# Designing a minibinder against RNA polymerase subunit Rpo4

How can a small protein cover a surface that mixes oily side chains with charges and exposed backbone? Nonpolar groups need shelter from water, while polar groups need a partner if they are buried. That is the problem posed by this site on DNA-directed RNA polymerase subunit Rpo4, from an unclassified Candidatus Bathyarchaeota archaeon. The structures and binding outcomes here are all computed predictions, not laboratory measurements.

The target sequence: MQGDPLPYKVINSHPISNPEAKKILSSIGEENLDQFQKRTLDYTTKFSKVDAETAEKLIKELTTKFELTEVEAIEIVNCMPKTVEELRTFFAGGRRIIEMEKLNAIIDLLNAHSS

The starting binder, 63 residues in three helices: PSPEERERQFAINNVRFLMKILGGDAESILQLLRDMHRVEEDPEMKRIFRLAIEIAKEMYGLN

Folding the sequences together gives this model.
Amino acid sequence: MQGDPLPYKVINSHPISNPEAKKILSSIGEENLDQFQKRTLDYTTKFSKVDAETAEKLIKELTTKFELTEVEAIEIVNCMPKTVEELRTFFAGGRRIIEMEKLNAIIDLLNAHSS
Amino acid sequence: PSPEERERQFAINNVRFLMKILGGDAESILQLLRDMHRVEEDPEMKRIFRLAIEIAKEMYGLN
């Protein structure tokens, strides 16, 4: 019986959030993971600030509405910064100037989805 | 194989696993490995995460 094609190696990788990593590892089933993989699941569970569904929603809005790069959005969602000062660090280490109104709107978005 | 070679092969296999399953870019994978190494308390797993960091750097060409 021929199943779906085997996955092939992705040459141009994309950034991944901690909640997404947790979701993928969980979908495999903890009982099917080796010791390394179980530790990875435990770590991503401990350090996720939001669940995967919330992270996906935030990343989509950050990249479309606020026109951030995917990397910027993922780093922001992994951290869930609380202040404009923290948020600024995600834009070229704070060297890229972003309008205060935009930064405040992003913080408001993150706060609305904070658990 | 020696214990050291078993640990290295286990680390290699799992760096490849992370690359294939998670599809993350180099910095995402390295940051995850560094964080796991930092918090790991079991000496054997801590060595394996350190090996995984070095292996990932080699695979991504970051040295």

Each trial makes one or more substitutions in the binder's parent sequence, the best design so far, and is compared with it.

## Helix 1 and the neighboring stretch

What happens with F10→M in helix 1 and L33→T in helix 2? The modelled interface deteriorates. The binder's F10 lay against target D34 and F36, but methionine only grazes F36, and threonine gives up leucine's contact with that ring. Binder N14 also loses its hydrogen bonds to target D34 and Q37. Thinner cover around the target's F36 is a plausible cause, though the two substitutions cannot be separated.

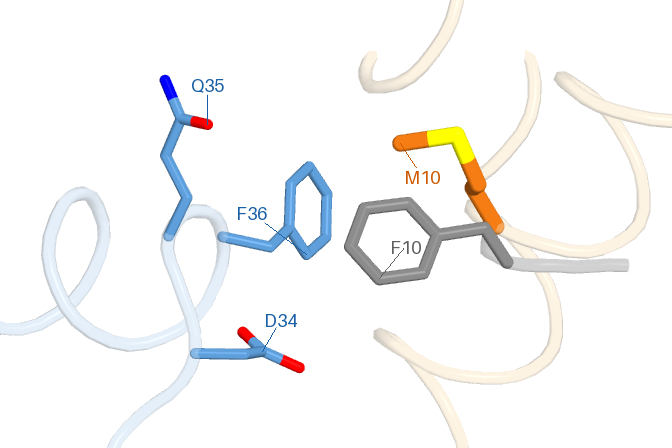
F10→M beside target D34, Q35 and F36, with the old side chain gray, the new one orange and target residues blue. These views use one predicted model apiece and draw its polar contacts as dashes; the description keeps to bonds found in a majority of the models.

How does the binder take D25→Y, in the loop after helix 1, with L32→Q in helix 2? It is predicted to bind much worse. Aspartate lay along target S13, H14 and P15, with a backbone hydrogen bond to H14. Tyrosine reaches P15 and V71 but loses that bond, while glutamine leaves target T44 and hardly meets N18. The binder shifts, perhaps because neither the bulky ring nor the polar amide suits its surroundings.

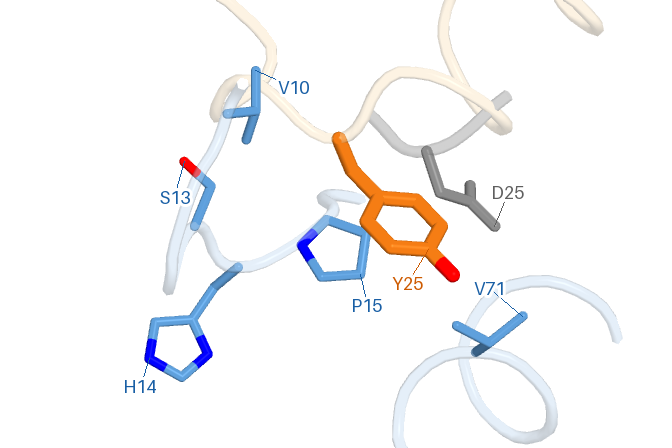
D25→Y near target S13, H14, P15 and V71.

## Helix 2 and its surroundings

What does D35→N do alone in helix 2? The predicted effect is positive, and this design becomes the parent sequence. Aspartate had no lasting contact, whereas asparagine rests on target Y43. A neutral amide is probably easier to place against an aromatic ring than a carboxylate of similar size. Elsewhere, binder S28 gains target P15 and binder V39 loses target F47.

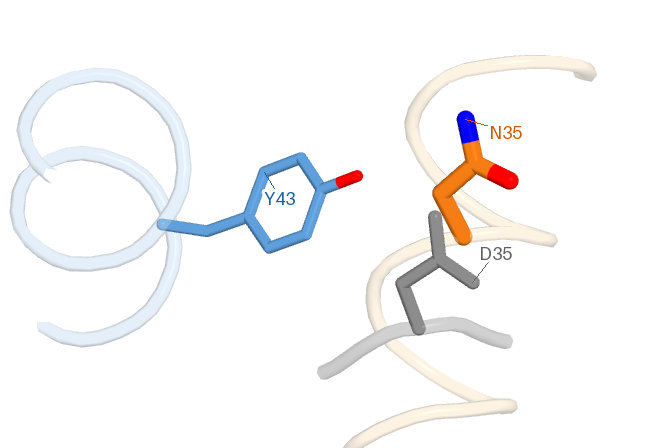
D35→N beside target Y43.

And V39→K in helix 2, together with M45→Q in helix 3? This pair comes out behind in the prediction. Lysine keeps valine's contact with target Y43 and adds F47. Glutamine, however, touches only target R39, where methionine also covered Q35 and F36. Both substitutions put polar groups where nonpolar ones met aromatic rings, which may explain the cost.

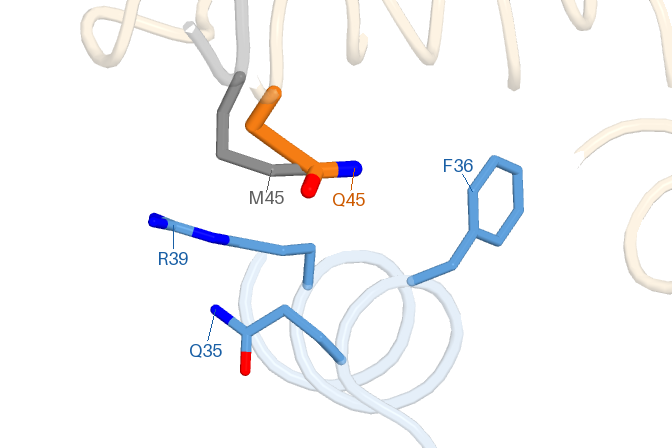
M45→Q near target Q35, F36 and R39.

Does reversing a charge with E27→K, early in helix 2, matter? It is predicted to be harmless, with no gain, so the parent sequence stays. Both side chains lie against target V71, which has no charge of its own to favor either.

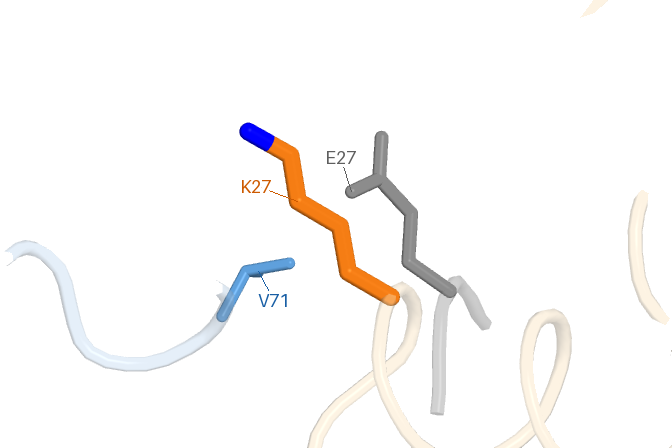
E27→K beside target V71.

What of D25→N and D42→L, in the loops on either side of helix 2? The modelled interface holds about level, and neither is kept. Asparagine preserves the backbone bond to target H14 and replaces a like-charge encounter with target E70 by a hydrogen bond. It loses target P15, though, and binder G23 loses its own backbone bond to H14, so the effects may cancel. Position 42 only skims the target with either residue.

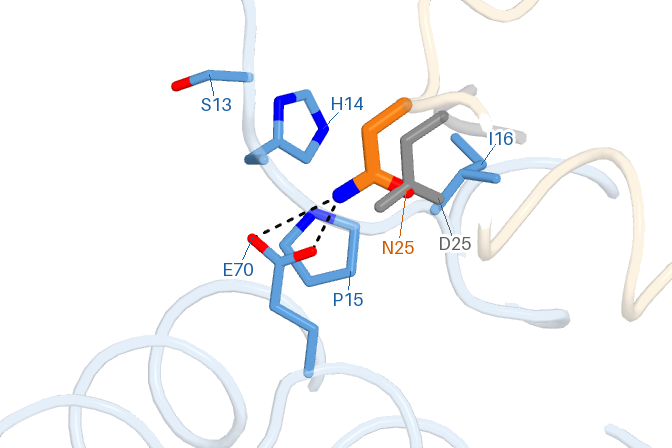
D25→N among target H14, P15, I16 and E70.

How do L18→I, Q31→A and F49→Y fare, one in each helix? The predicted effect is strongly negative. Isoleucine still meets target F36, but alanine gives up glutamine's contact with target E75 and its hydrogen bond to N78. Tyrosine keeps F36 and loses target R39. Those losses could be responsible, as could an awkward fit of the new branch or hydroxyl near F36.

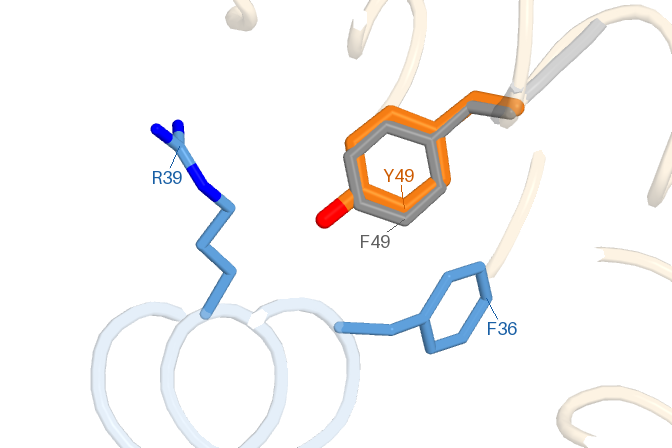
F49→Y near target F36 and R39, with the old binder laid onto the new pose.

What follows when N35→Q lengthens a helix 2 amide by one carbon? The substitution is predicted to be harmful. Glutamine leaves target Y43, hydrogen bonds to N18 and leans on F47. Since it comes alone, the inference is that the shorter amide's fit against Y43 is worth more than these new partners.

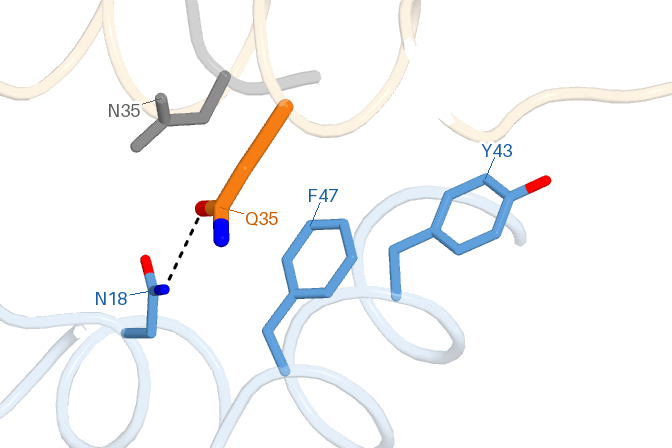
N35→Q among target N18, Y43 and F47.

Suppose I21→V in helix 1, N35→D in helix 2 and L51→K in helix 3 come together? The prediction hardly moves, and the parent sequence stands. Position 21 brushes target I24 and I28 either way, and position 51 stays clear of the target. Aspartate again fails to engage target Y43. Given asparagine's earlier advantage a cost might be expected, and the contacts do not explain its absence.

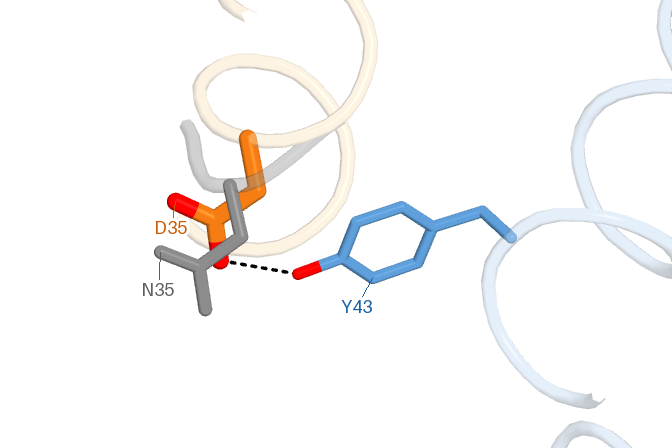
N35→D beside target Y43.

What about D25→R and E40→Y in the loops, with Q31→K in helix 2? The design is predicted to bind worse. Lysine forms a salt bridge with target E75. Tyrosine trades glutamate's salt bridge to target R39 for packing and hydrogen bonds around R39, D42 and Y43. Arginine keeps target P15 but loses the backbone bond to H14, as tyrosine did at position 25, suggesting that large residues disturb this loop.

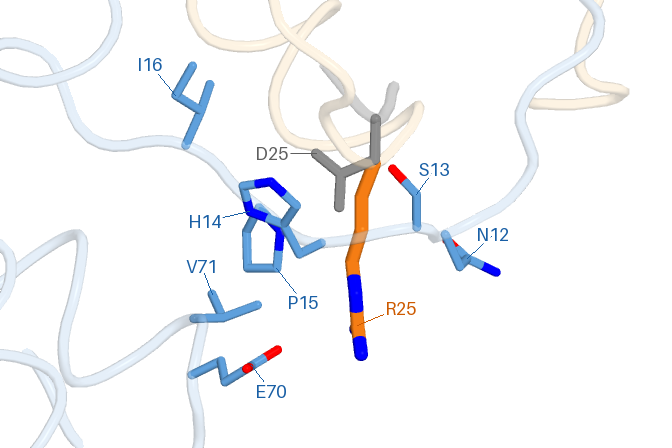
D25→R near target H14, P15, I16 and E70.

## The face of helix 1

Where do K20→E and L22→F in helix 1, with I48→L in helix 3, lead? The modelled interface improves, and all three enter the parent sequence. Glutamate meets target Y8, where lysine had no steady partner, and binder L48 lets go of target F36. Binder L22 lay on target I16, A21 and I24. In a shifted pose, phenylalanine spans A21, T40 and T44, and its backbone hydrogen bonds to that of I16.

Binder L18 also gains target T40, while the loop's backbone bonds to target H14 disappear. The ring may seat the helix more snugly, but this trial cannot credit it alone.

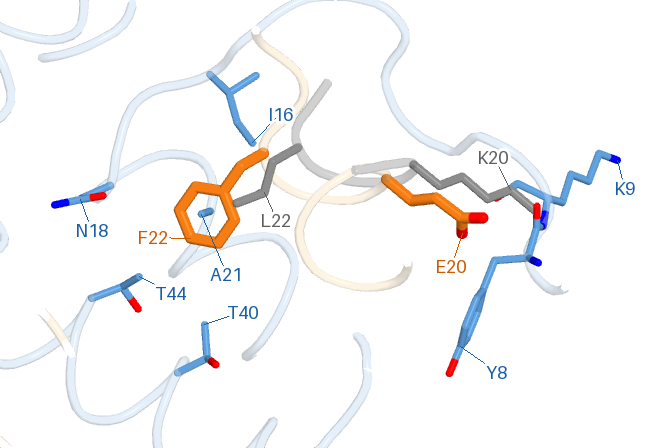
L22→F and K20→E near target Y8, I16, A21, T40 and T44, with the old binder laid onto the new pose.

Do R16→E in helix 1 and E40→V in the second loop change the picture? They are predicted to be roughly neutral and are not kept. Position 16 loses its contact with target Y8, and valine cannot make glutamate's salt bridge to target R39. Neither interaction appears essential here.

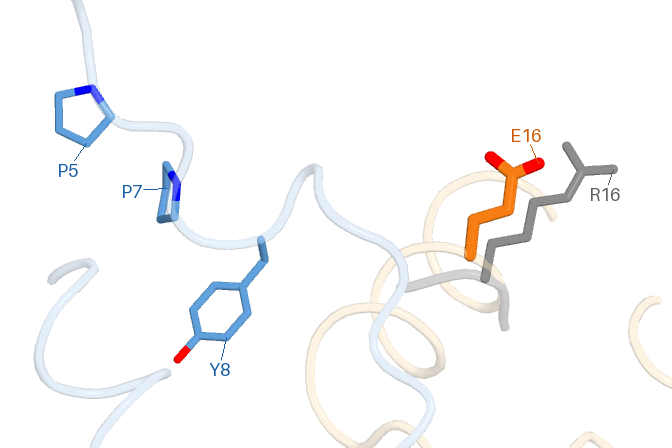
R16→E near target P5, P7 and Y8.

How does the design respond to E20→A and F22→L in helix 1, plus F49→I in helix 3? It falls behind in the prediction. Alanine loses target Y8, and isoleucine keeps target F36 but not R39. Leucine returns to target I16, A21 and I24 as the pose shifts, and binder L18 loses target F36 and T40. Smaller side chains plausibly leave the surface less well filled.

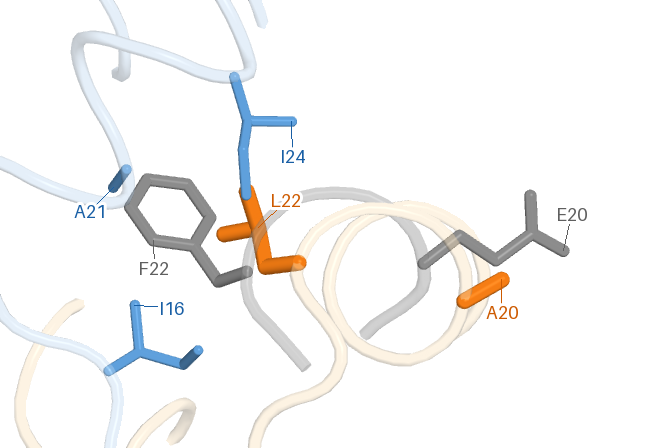
F22→L and E20→A, shown with target I16, A21 and I24 and the old binder laid onto the new pose.

What if F22→L is paired instead with its helix 1 neighbor I21→V? Predicted binding is about the same, so the parent sequence remains. Position 21 stays marginal. Leucine gives up target T40, T44 and the backbone bond to I16, but lies on I16, A21, I24 and L25. As the binder shifts, its G23 and D25 regain backbone bonds to target H14, which may compensate.

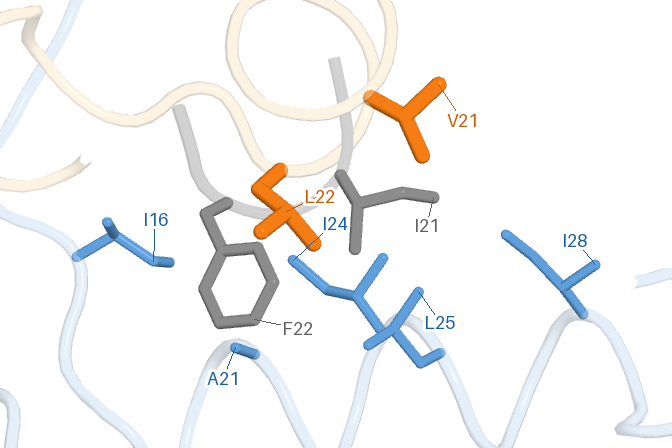
F22→L and I21→V near target I16, A21, I24, L25 and I28, with the old binder laid onto the new pose.

What comes of A11→I and R16→N, both in helix 1? The pair is predicted to be helpful and joins the parent sequence. Neither new residue holds a steady contact, and arginine's touch on target Y8 is lost. The contacts do not account for this gain.

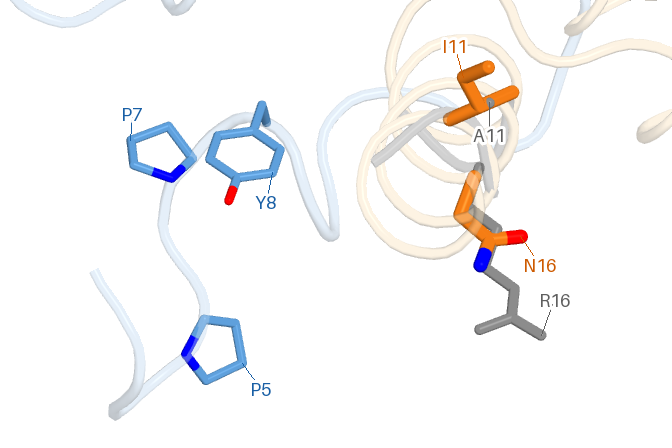
R16→N and A11→I, shown with target P5, P7 and Y8.

And F22→L in helix 1 with N63→Q at the binder's C-terminus? The predicted effect is negative. Leucine retains only packing on target I16, losing the backbone bond as well as A21, T40 and T44, although binder I11 and L33 pick up target F36. Position 63 makes no steady contact either way, so losing the ring is the likelier cause. This time no bonds to target H14 return to offset it.

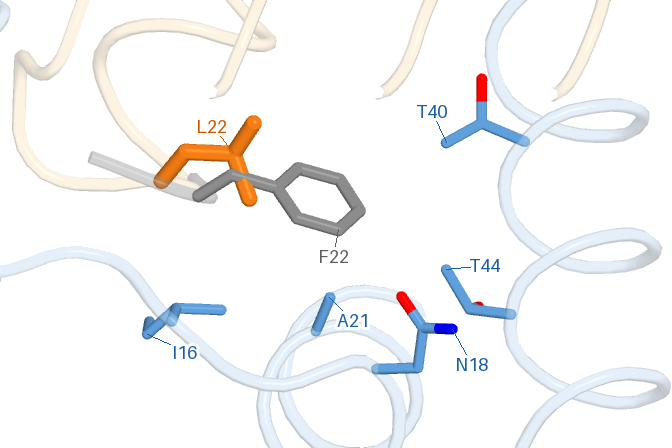
F22→L among target I16, A21, T40 and T44.

## Helix 2 and the second loop

What is the effect of M36→I in helix 2 with E40→S in the adjoining loop? The modelled interface deteriorates. Isoleucine meets target T40 and Y43 just as methionine did, while serine loses the salt bridge to target R39. Losing that bridge was tolerated with valine, so the stiffer, branched residue at 36 may contribute, or serine may suit the loop poorly.

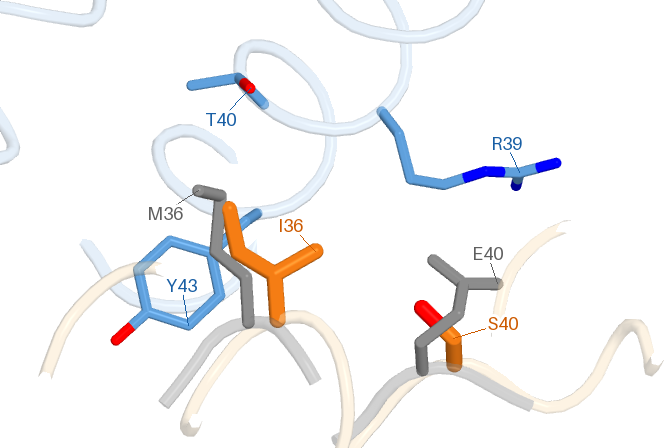
M36→I and E40→S near target R39, T40 and Y43.

## What the target wants

The best design carries A11→I, R16→N, K20→E, L22→F, D35→N and I48→L. It is predicted to bind much better than the start, with a confidently modelled interface.

Its sequence: PSPEERERQFIINNVNFLMEIFGGDAESILQLLRNMHRVEEDPEMKRLFRLAIEIAKEMYGLN

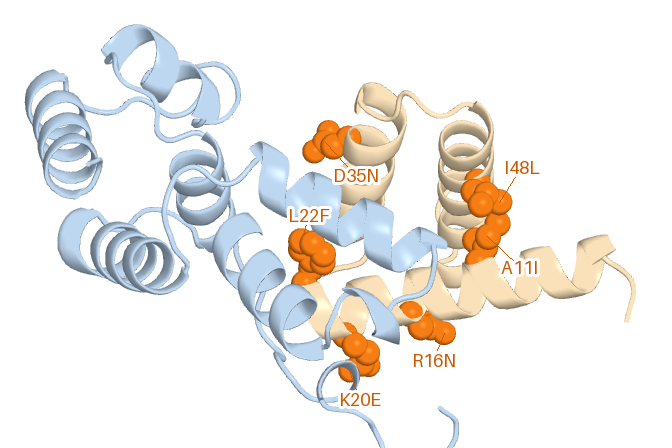
The final complex, with the target pale blue, the binder pale orange and side chains that differ from the start as orange spheres.

The predictions favor nonpolar cover around the target's F36, supplied by binder F10, L18, F49 and A52, with binder N14 hydrogen bonding to target D34 and Q37 alongside. Binder F17 covers target Y8, L25, I28 and Q37. At binder position 22 they lean toward phenylalanine, which reaches target A21, T40 and T44, although leucine matched it in one combination.

Around the target's Y43, they favor nonpolar binder L32, M36 and V39, and a short neutral amide at 35, the only gain traced to a single substitution. Binder M45 and E40 attend to target R39, though the salt bridge seems dispensable in some settings.

The predictions argue against glutamine at binder position 35 and, less certainly because the substitutions came in groups, against bulky residues at 25, polar ones at 32, 39 or 45, and replacing F10 or F49. Either charge is tolerated at 27.